Client: My target is a HigA family addiction module antidote protein from the Terrabacteria group: MATSVPIRPGIAVPPGETLAEELEARGLTQRALALRIGKSSRVVNAICRGERAINADTALALESALDGLSAEFWLRLQSDYDLTVARLRARTGKAVS

The starting minibinder is: MSKKERALIKFEYLYIAAGGNDEKTVIPIFERVGKKAGISKEETKELIEYVKEQARNGNYEFPLQ

Computed backbone of the complex, before any changes:
Amino acid sequence: MATSVPIRPGIAVPPGETLAEELEARGLTQRALALRIGKSSRVVNAICRGERAINADTALALESALDGLSAEFWLRLQSDYDLTVARLRARTGKAVS
Amino acid sequence: MSKKERALIKFEYLYIAAGGNDEKTVIPIFERVGKKAGISKEETKELIEYVKEQARNGNYEFPLQ
């Protein structure tokens, strides 16, 4: 039986939560990060609040700005979140087509 | 859901996202996550070892490979 790439059922954790925690740990404001990655503070804030997905372009920029965390790390977090949300919706009988 | 269970959920998705290969980078993150979740340092170490054991047993599938 293959349990593909699931986050534990019942909880979907947006990658922006991890991003916000990393900024705090590194002493970076959202504005400082926005400047580093060439995005507006509004975009960074939306990502941190889980309202905006991390796409490949942003993931590469985060890799450059946040030493030690690869673009693949951010994209995998996003993918796991998206799948978890879709699976939770399918569990309630809602179609995602 | 307990504090320990919530922390474990975050540990697992972070470990899987790192591909199981970036332990040096991800372990300090686990320590901060555990502290923020309100679990003890000993509980954090226990969860880290649990996740590593699950990975060794093949209980996680790593995307992108």
């Amino acid at each position: 039986m293959a349990t593909s790439v699931p986050i534990r059922p019942g909880i979907a954790v947006p990658p922006g939560e991890t991003l916000a925690e990393e900024l705090e740990a590194r002493g970076l404001t959202q504005r400082a990060l926005a400047l580093r990655i060439g995005k507006s503070s509004r975009v960074v804030n939306a990502i941190c609040r889980g309202e905006r997905a991390i796409n490949a372009d942003t993931a590469l920029a985060l890799e450059s700005a946040l030493d030690g965390l690869s673009a693949e790390f951010w994209l995998r977090l996003q993918s796991d979140y998206d799948l978890t949300v879709a699976r939770l919706r399918a569990r309630t009988g809602k179609a995602v087509s | 859901m307990s504090k320990k269970e919530r922390a474990l959920i975050k540990f697992e998705y972070l470990y899987i996202a790192a591909g199981g290969n970036d332990e040096k980078t991800v372990i300090p993150i686990f320590e901060r996550v555990g502290k923020k979740a309100g679990i003890s340092k000993e509980e954090t170490k226990e969860l880290i070892e649990y996740v590593k054991e699950q990975a060794r047993n093949g209980n996680y599938e790593f995307p992108l490979q």

How does it sit?

Consultant: Every structure and binding effect here is predicted, not measured. Binder helix 1 lays Y13, L14 and A17 against a largely hydrophobic target patch of V13, F73 and L77, while helix 2 covers target G68 and L69. Binder K10 forms salt bridges with target E17 and E21, and binder R32 with target E22.

Client: Should the T25I/I39L variant bind worse than this parent sequence?

Consultant: No, it is predicted to bind about the same, so the parent stays. In helix 2, isoleucine keeps threonine's packing on target G68 and L69 but loses its hydrogen bond to the G68 backbone, which seems dispensable. Binder position 39 makes no steady contact either way.

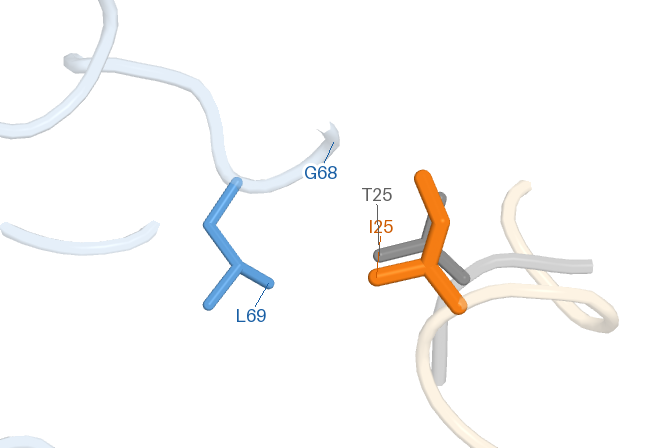
T25I beside target G68 and L69, with the old side chain gray, the new one orange and target residues blue. Dashes in these pictures mark polar contacts in a single prediction; some don't hold up in repeat predictions, and the text doesn't count them.

Client: In which direction does R6Y/I16N/Y50W push binding?

Consultant: Upward in the prediction, making this the new parent. In helix 1, binder R6 has no steady partner, whereas tyrosine packs on target I11, V13 and E17 and hydrogen-bonds to E17. Binder N16 turns a marginal contact into a hydrogen bond with target D80, while W50 makes no lasting contact. The pose also shifts, so no single mutation earns the credit.

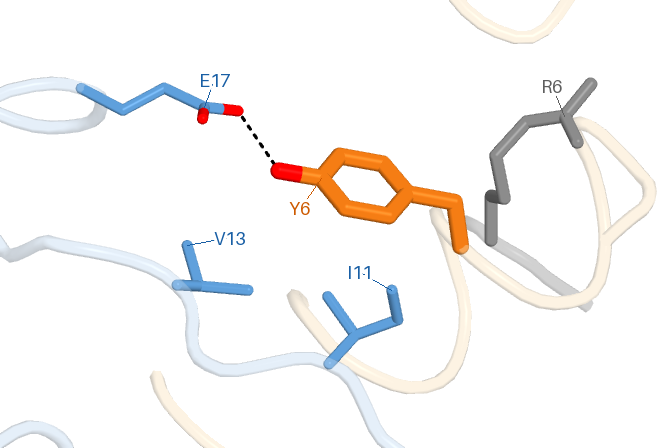
R6Y with target I11, V13 and E17.

Client: Good or bad for binding: I9F/K36L?

Consultant: Very bad, as modelled, with no reliable pose. Binder I9 fits against target P9 and I11, where a ring may be too bulky, and leucine cannot reproduce binder K36's salt bridge to target E24.

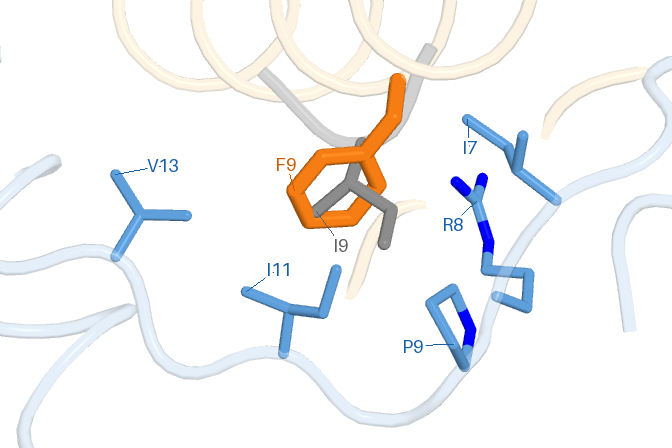
I9F amid target R8, P9 and I11.

Client: Would N16Y/N59V/F62W be worth keeping?

Consultant: Not especially; predicted binding barely changes, so we keep the parent. Binder Y16 gives up the hydrogen bond to target D80, loop residue W62 loses phenylalanine's packing there, and V59 loses only glancing contacts. Those interactions with target D80 appear nonessential.

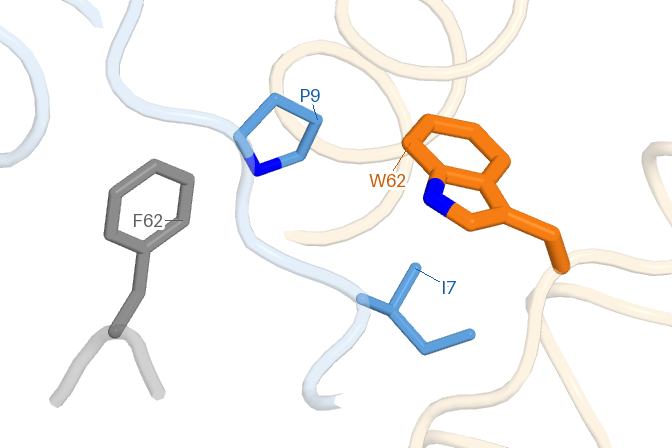
F62W near target I7 and P9, with the old binder laid onto the new pose.

Client: How would A18P/F62R change the interaction?

Consultant: It is expected to weaken it. Binder P18 adds packing on target E72 and R76, and R62 trades packing on target D80 for a hydrogen bond to the target R8 backbone. But the pose shifts, and binder A17 loses its backbone hydrogen bond to target R76, perhaps because proline distorts the end of helix 1.

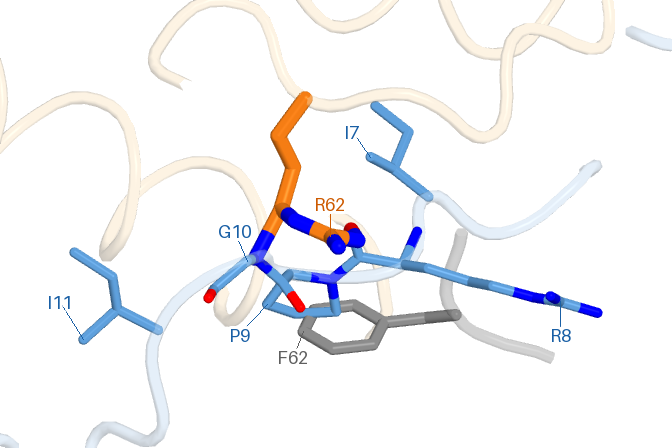
F62R near target R8, P9 and G10, with the old binder laid onto the new pose.

Client: Does L14P/F62A weaken the interaction?

Consultant: Yes, severely in the prediction, leaving no convincing arrangement. Binder L14 packs on target F73 from within helix 1, which proline probably disrupts. Alanine also removes the binder ring resting on target D80.

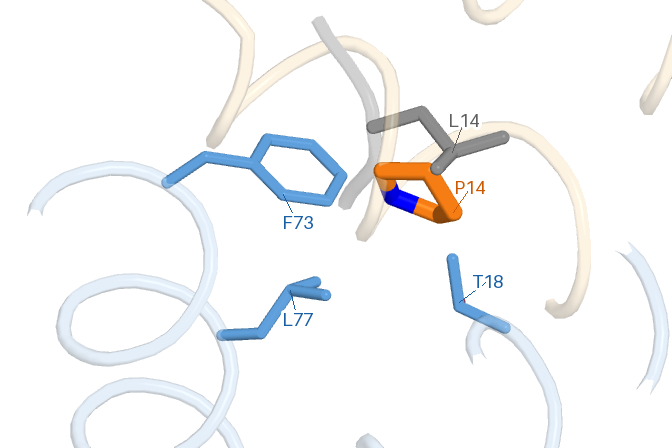
L14P with target T18, F73 and L77.

Client: Should L47A/P63L bind worse than the parent?

Consultant: No, computed binding is about level, and the parent stands. Neither binder position, in helix 3 or the tail, steadily touches the target before or after.

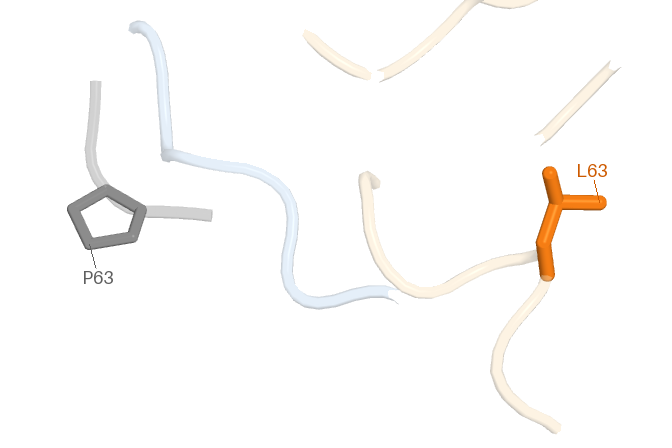
P63L with the old binder laid onto the new pose and no target residue close enough to draw.

Client: Which way does K10R/A17L push binding?

Consultant: Sharply downward, by prediction, and the pose becomes uncertain. Binder A17 nestles against target F73, R76 and L77, probably leaving little room for leucine. Arginine retains the charge binder K10 offers target E17 and E21, though its different shape could also matter.

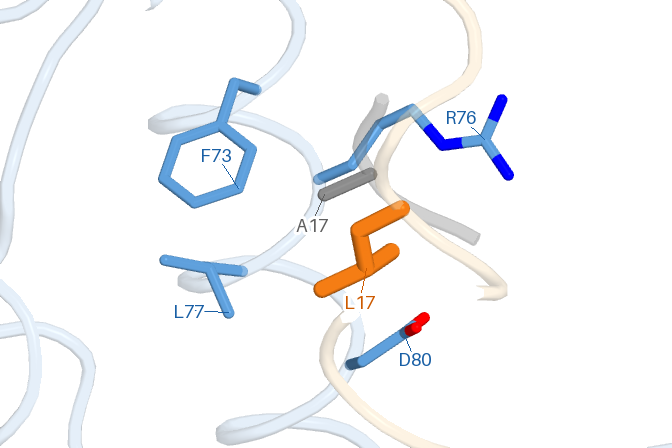
A17L among target F73, R76, L77 and D80.

Client: Is G19P/N21S good or bad for binding?

Consultant: Good, as modelled, and it becomes the parent. Both original loop residues only graze the target. In a shifted pose, binder P19 hydrogen-bonds through its backbone to target R76, while S21 packs on target L69 and hydrogen-bonds to both the backbone and side chain of target S70. Proline may stiffen the loop, with the small serine fitting close.

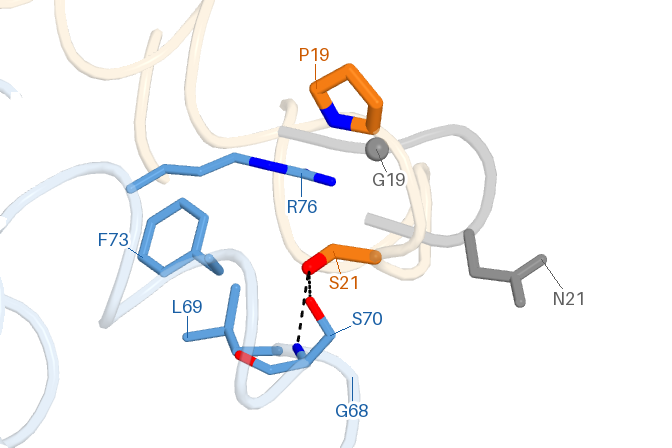
N21S and G19P with target L69, S70 and R76.

Client: Is Y13I/A17E/V33H worth adopting?

Consultant: No, predicted binding declines steeply, without a dependable pose. Binder Y13 packs widely and hydrogen-bonds to target T84 and the target V13 backbone; isoleucine lacks its reach and hydroxyl. Glutamate at binder 17 probably forces charge into a tight hydrophobic spot. Binder V33 merely brushes target E21.

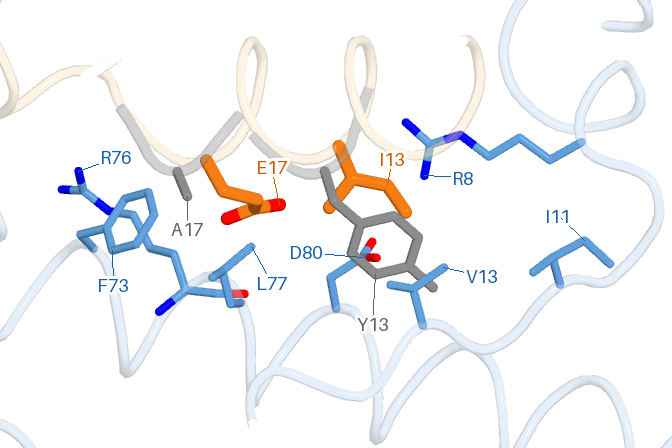
Y13I and A17E with target V13, F73, L77 and D80.

Client: What would T25V/A55L do to the interaction?

Consultant: It should strengthen it, according to the prediction, so this becomes the parent. Binder V25 packs on target G68 and L69 as threonine does. In helix 3, leucine reaches target V5 and I7, where alanine makes only faint contacts, and binder E12 and N16 also gain packing on I7. That added hydrophobic coverage is the likelier explanation, though the mutations come together.

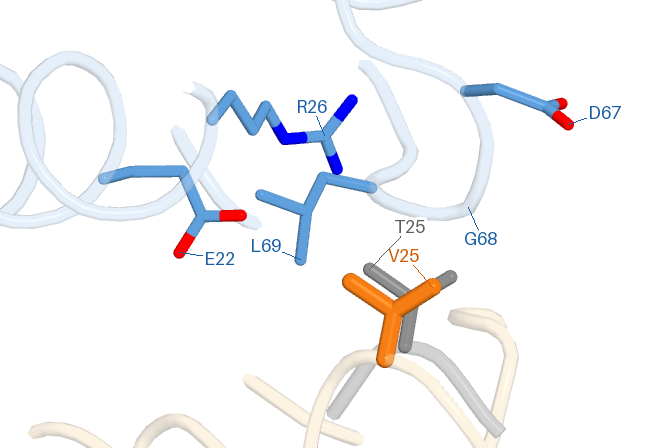
T25V near target D67, G68 and L69.

Client: Does A17I/L55D weaken binding?

Consultant: Yes, greatly, as computed, and no trustworthy pose emerges. Branched isoleucine probably crowds target F73 and L77, while aspartate puts a charge where binder L55 covers hydrophobic target V5 and I7.

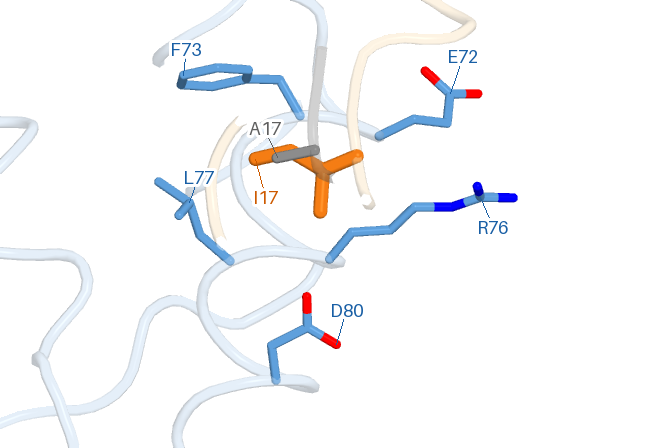
A17I with target F73, R76 and L77.

Client: Should Y13R/I29M/L55A bind worse than the parent?

Consultant: Yes, it is predicted to be worse. Binder R13 loses tyrosine's hydrogen bond to target T84 and its packing on target P9 and V13, and brings positive charge near target R8. Binder A55 lets go of target V5 and I7. Binder M29 adds target F73 to isoleucine's contacts, apparently without compensating.

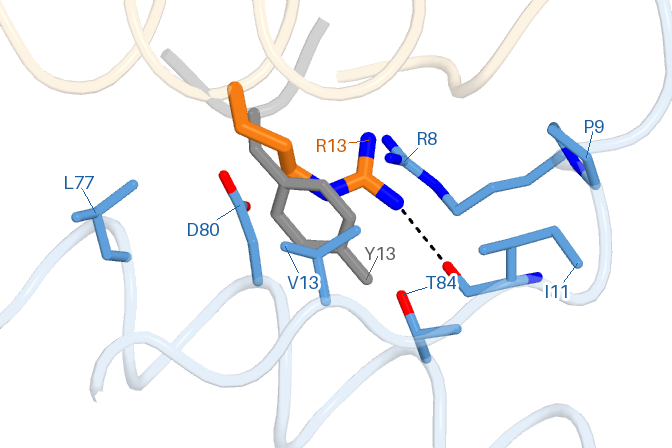
Y13R with target R8, I11, D80 and T84.

Client: Where does L14Y/V25F send binding?

Consultant: Far downward in the prediction. Binder Y14 leaves target F73 for T18 and L77, hydrogen-bonding to T18, while binder F25 trades target L69 for D67. Binder Y13 also loses contacts. The larger rings seem to displace well-fitting interactions.

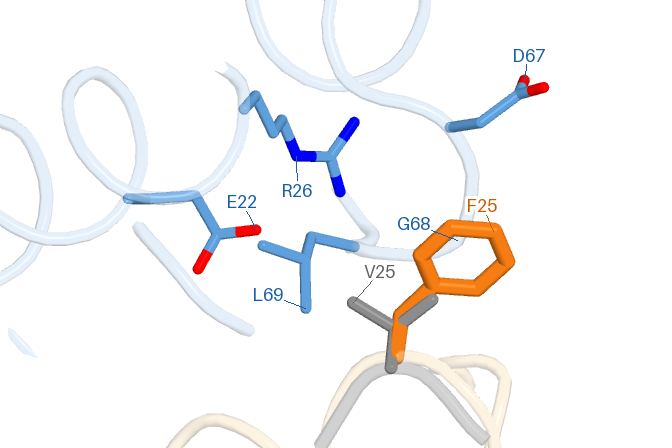
V25F with target D67, G68 and L69.

Client: Good or bad: A17M/D22L/I29Y?

Consultant: Very bad for predicted binding, with no settled pose. Methionine again enlarges binder position 17, leucine replaces the loop aspartate lying against target G68, and tyrosine may overfill binder I29's place on target E22 and L69. Any of them could contribute.

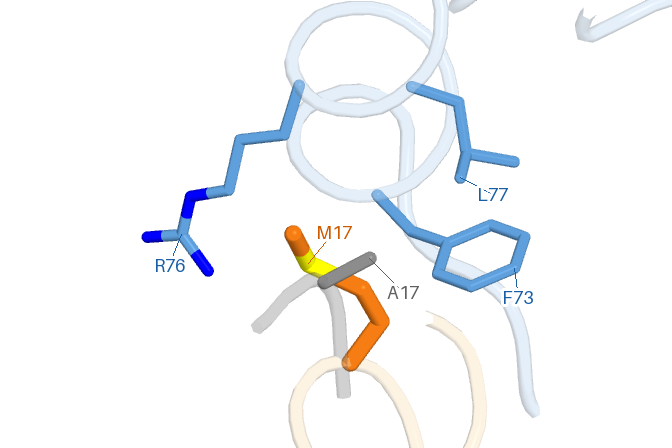
A17M with target F73, R76 and L77.

Client: Would Y6F/S21D be worth keeping?

Consultant: No, modelled binding drops heavily. Binder F6 still packs on target V13 but lacks the hydroxyl to hydrogen-bond with target E17. Binder D21 loses serine's contacts with target L69 and S70, and the pose shifts. These hydroxyls probably matter, although their contributions cannot be separated.

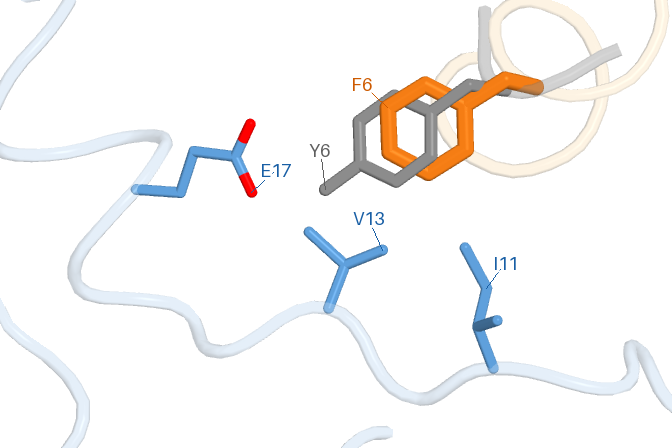
Y6F with target I11, V13 and E17.

Client: Which design comes out best, then?

Consultant: The one carrying R6Y/I16N/G19P/N21S/T25V/Y50W/A55L, with a confidently modelled interface and far better predicted binding than the start: MSKKEYALIKFEYLYNAAPGSDEKVVIPIFERVGKKAGISKEETKELIEWVKEQLRNGNYEFPLQ

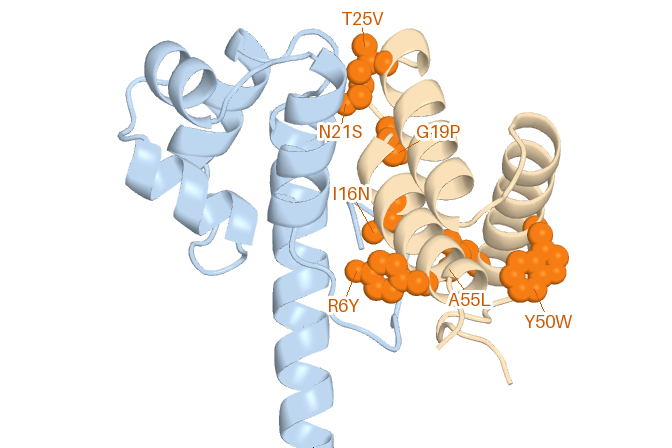
The final complex, with the target pale blue, the binder pale orange and side chains differing from the start as orange spheres.

Client: What does this target want from a binder?

Consultant: The predictions favor a helix with tyrosines at binder 6 and 13, combining packing with hydrogen bonds to target E17 and T84, and lysine at 10 facing target E17 and E21. They favor leucine at binder 14 and alanine at 17 against target F73. Every larger residue tried at 17 accompanies a steep predicted loss, though always alongside other mutations.

Beyond that helix, they favor binder P19 and S21 by target R76 and S70, modest aliphatic side chains at binder 25 and 29 over target L69, and leucine at binder 55 on target V5 and I7. They disfavor proline within helix 1, new rings at binder 9, 14 or 25, charge at 13, 17, 21 or 55, and losing the hydroxyls at 6, 13 and 21.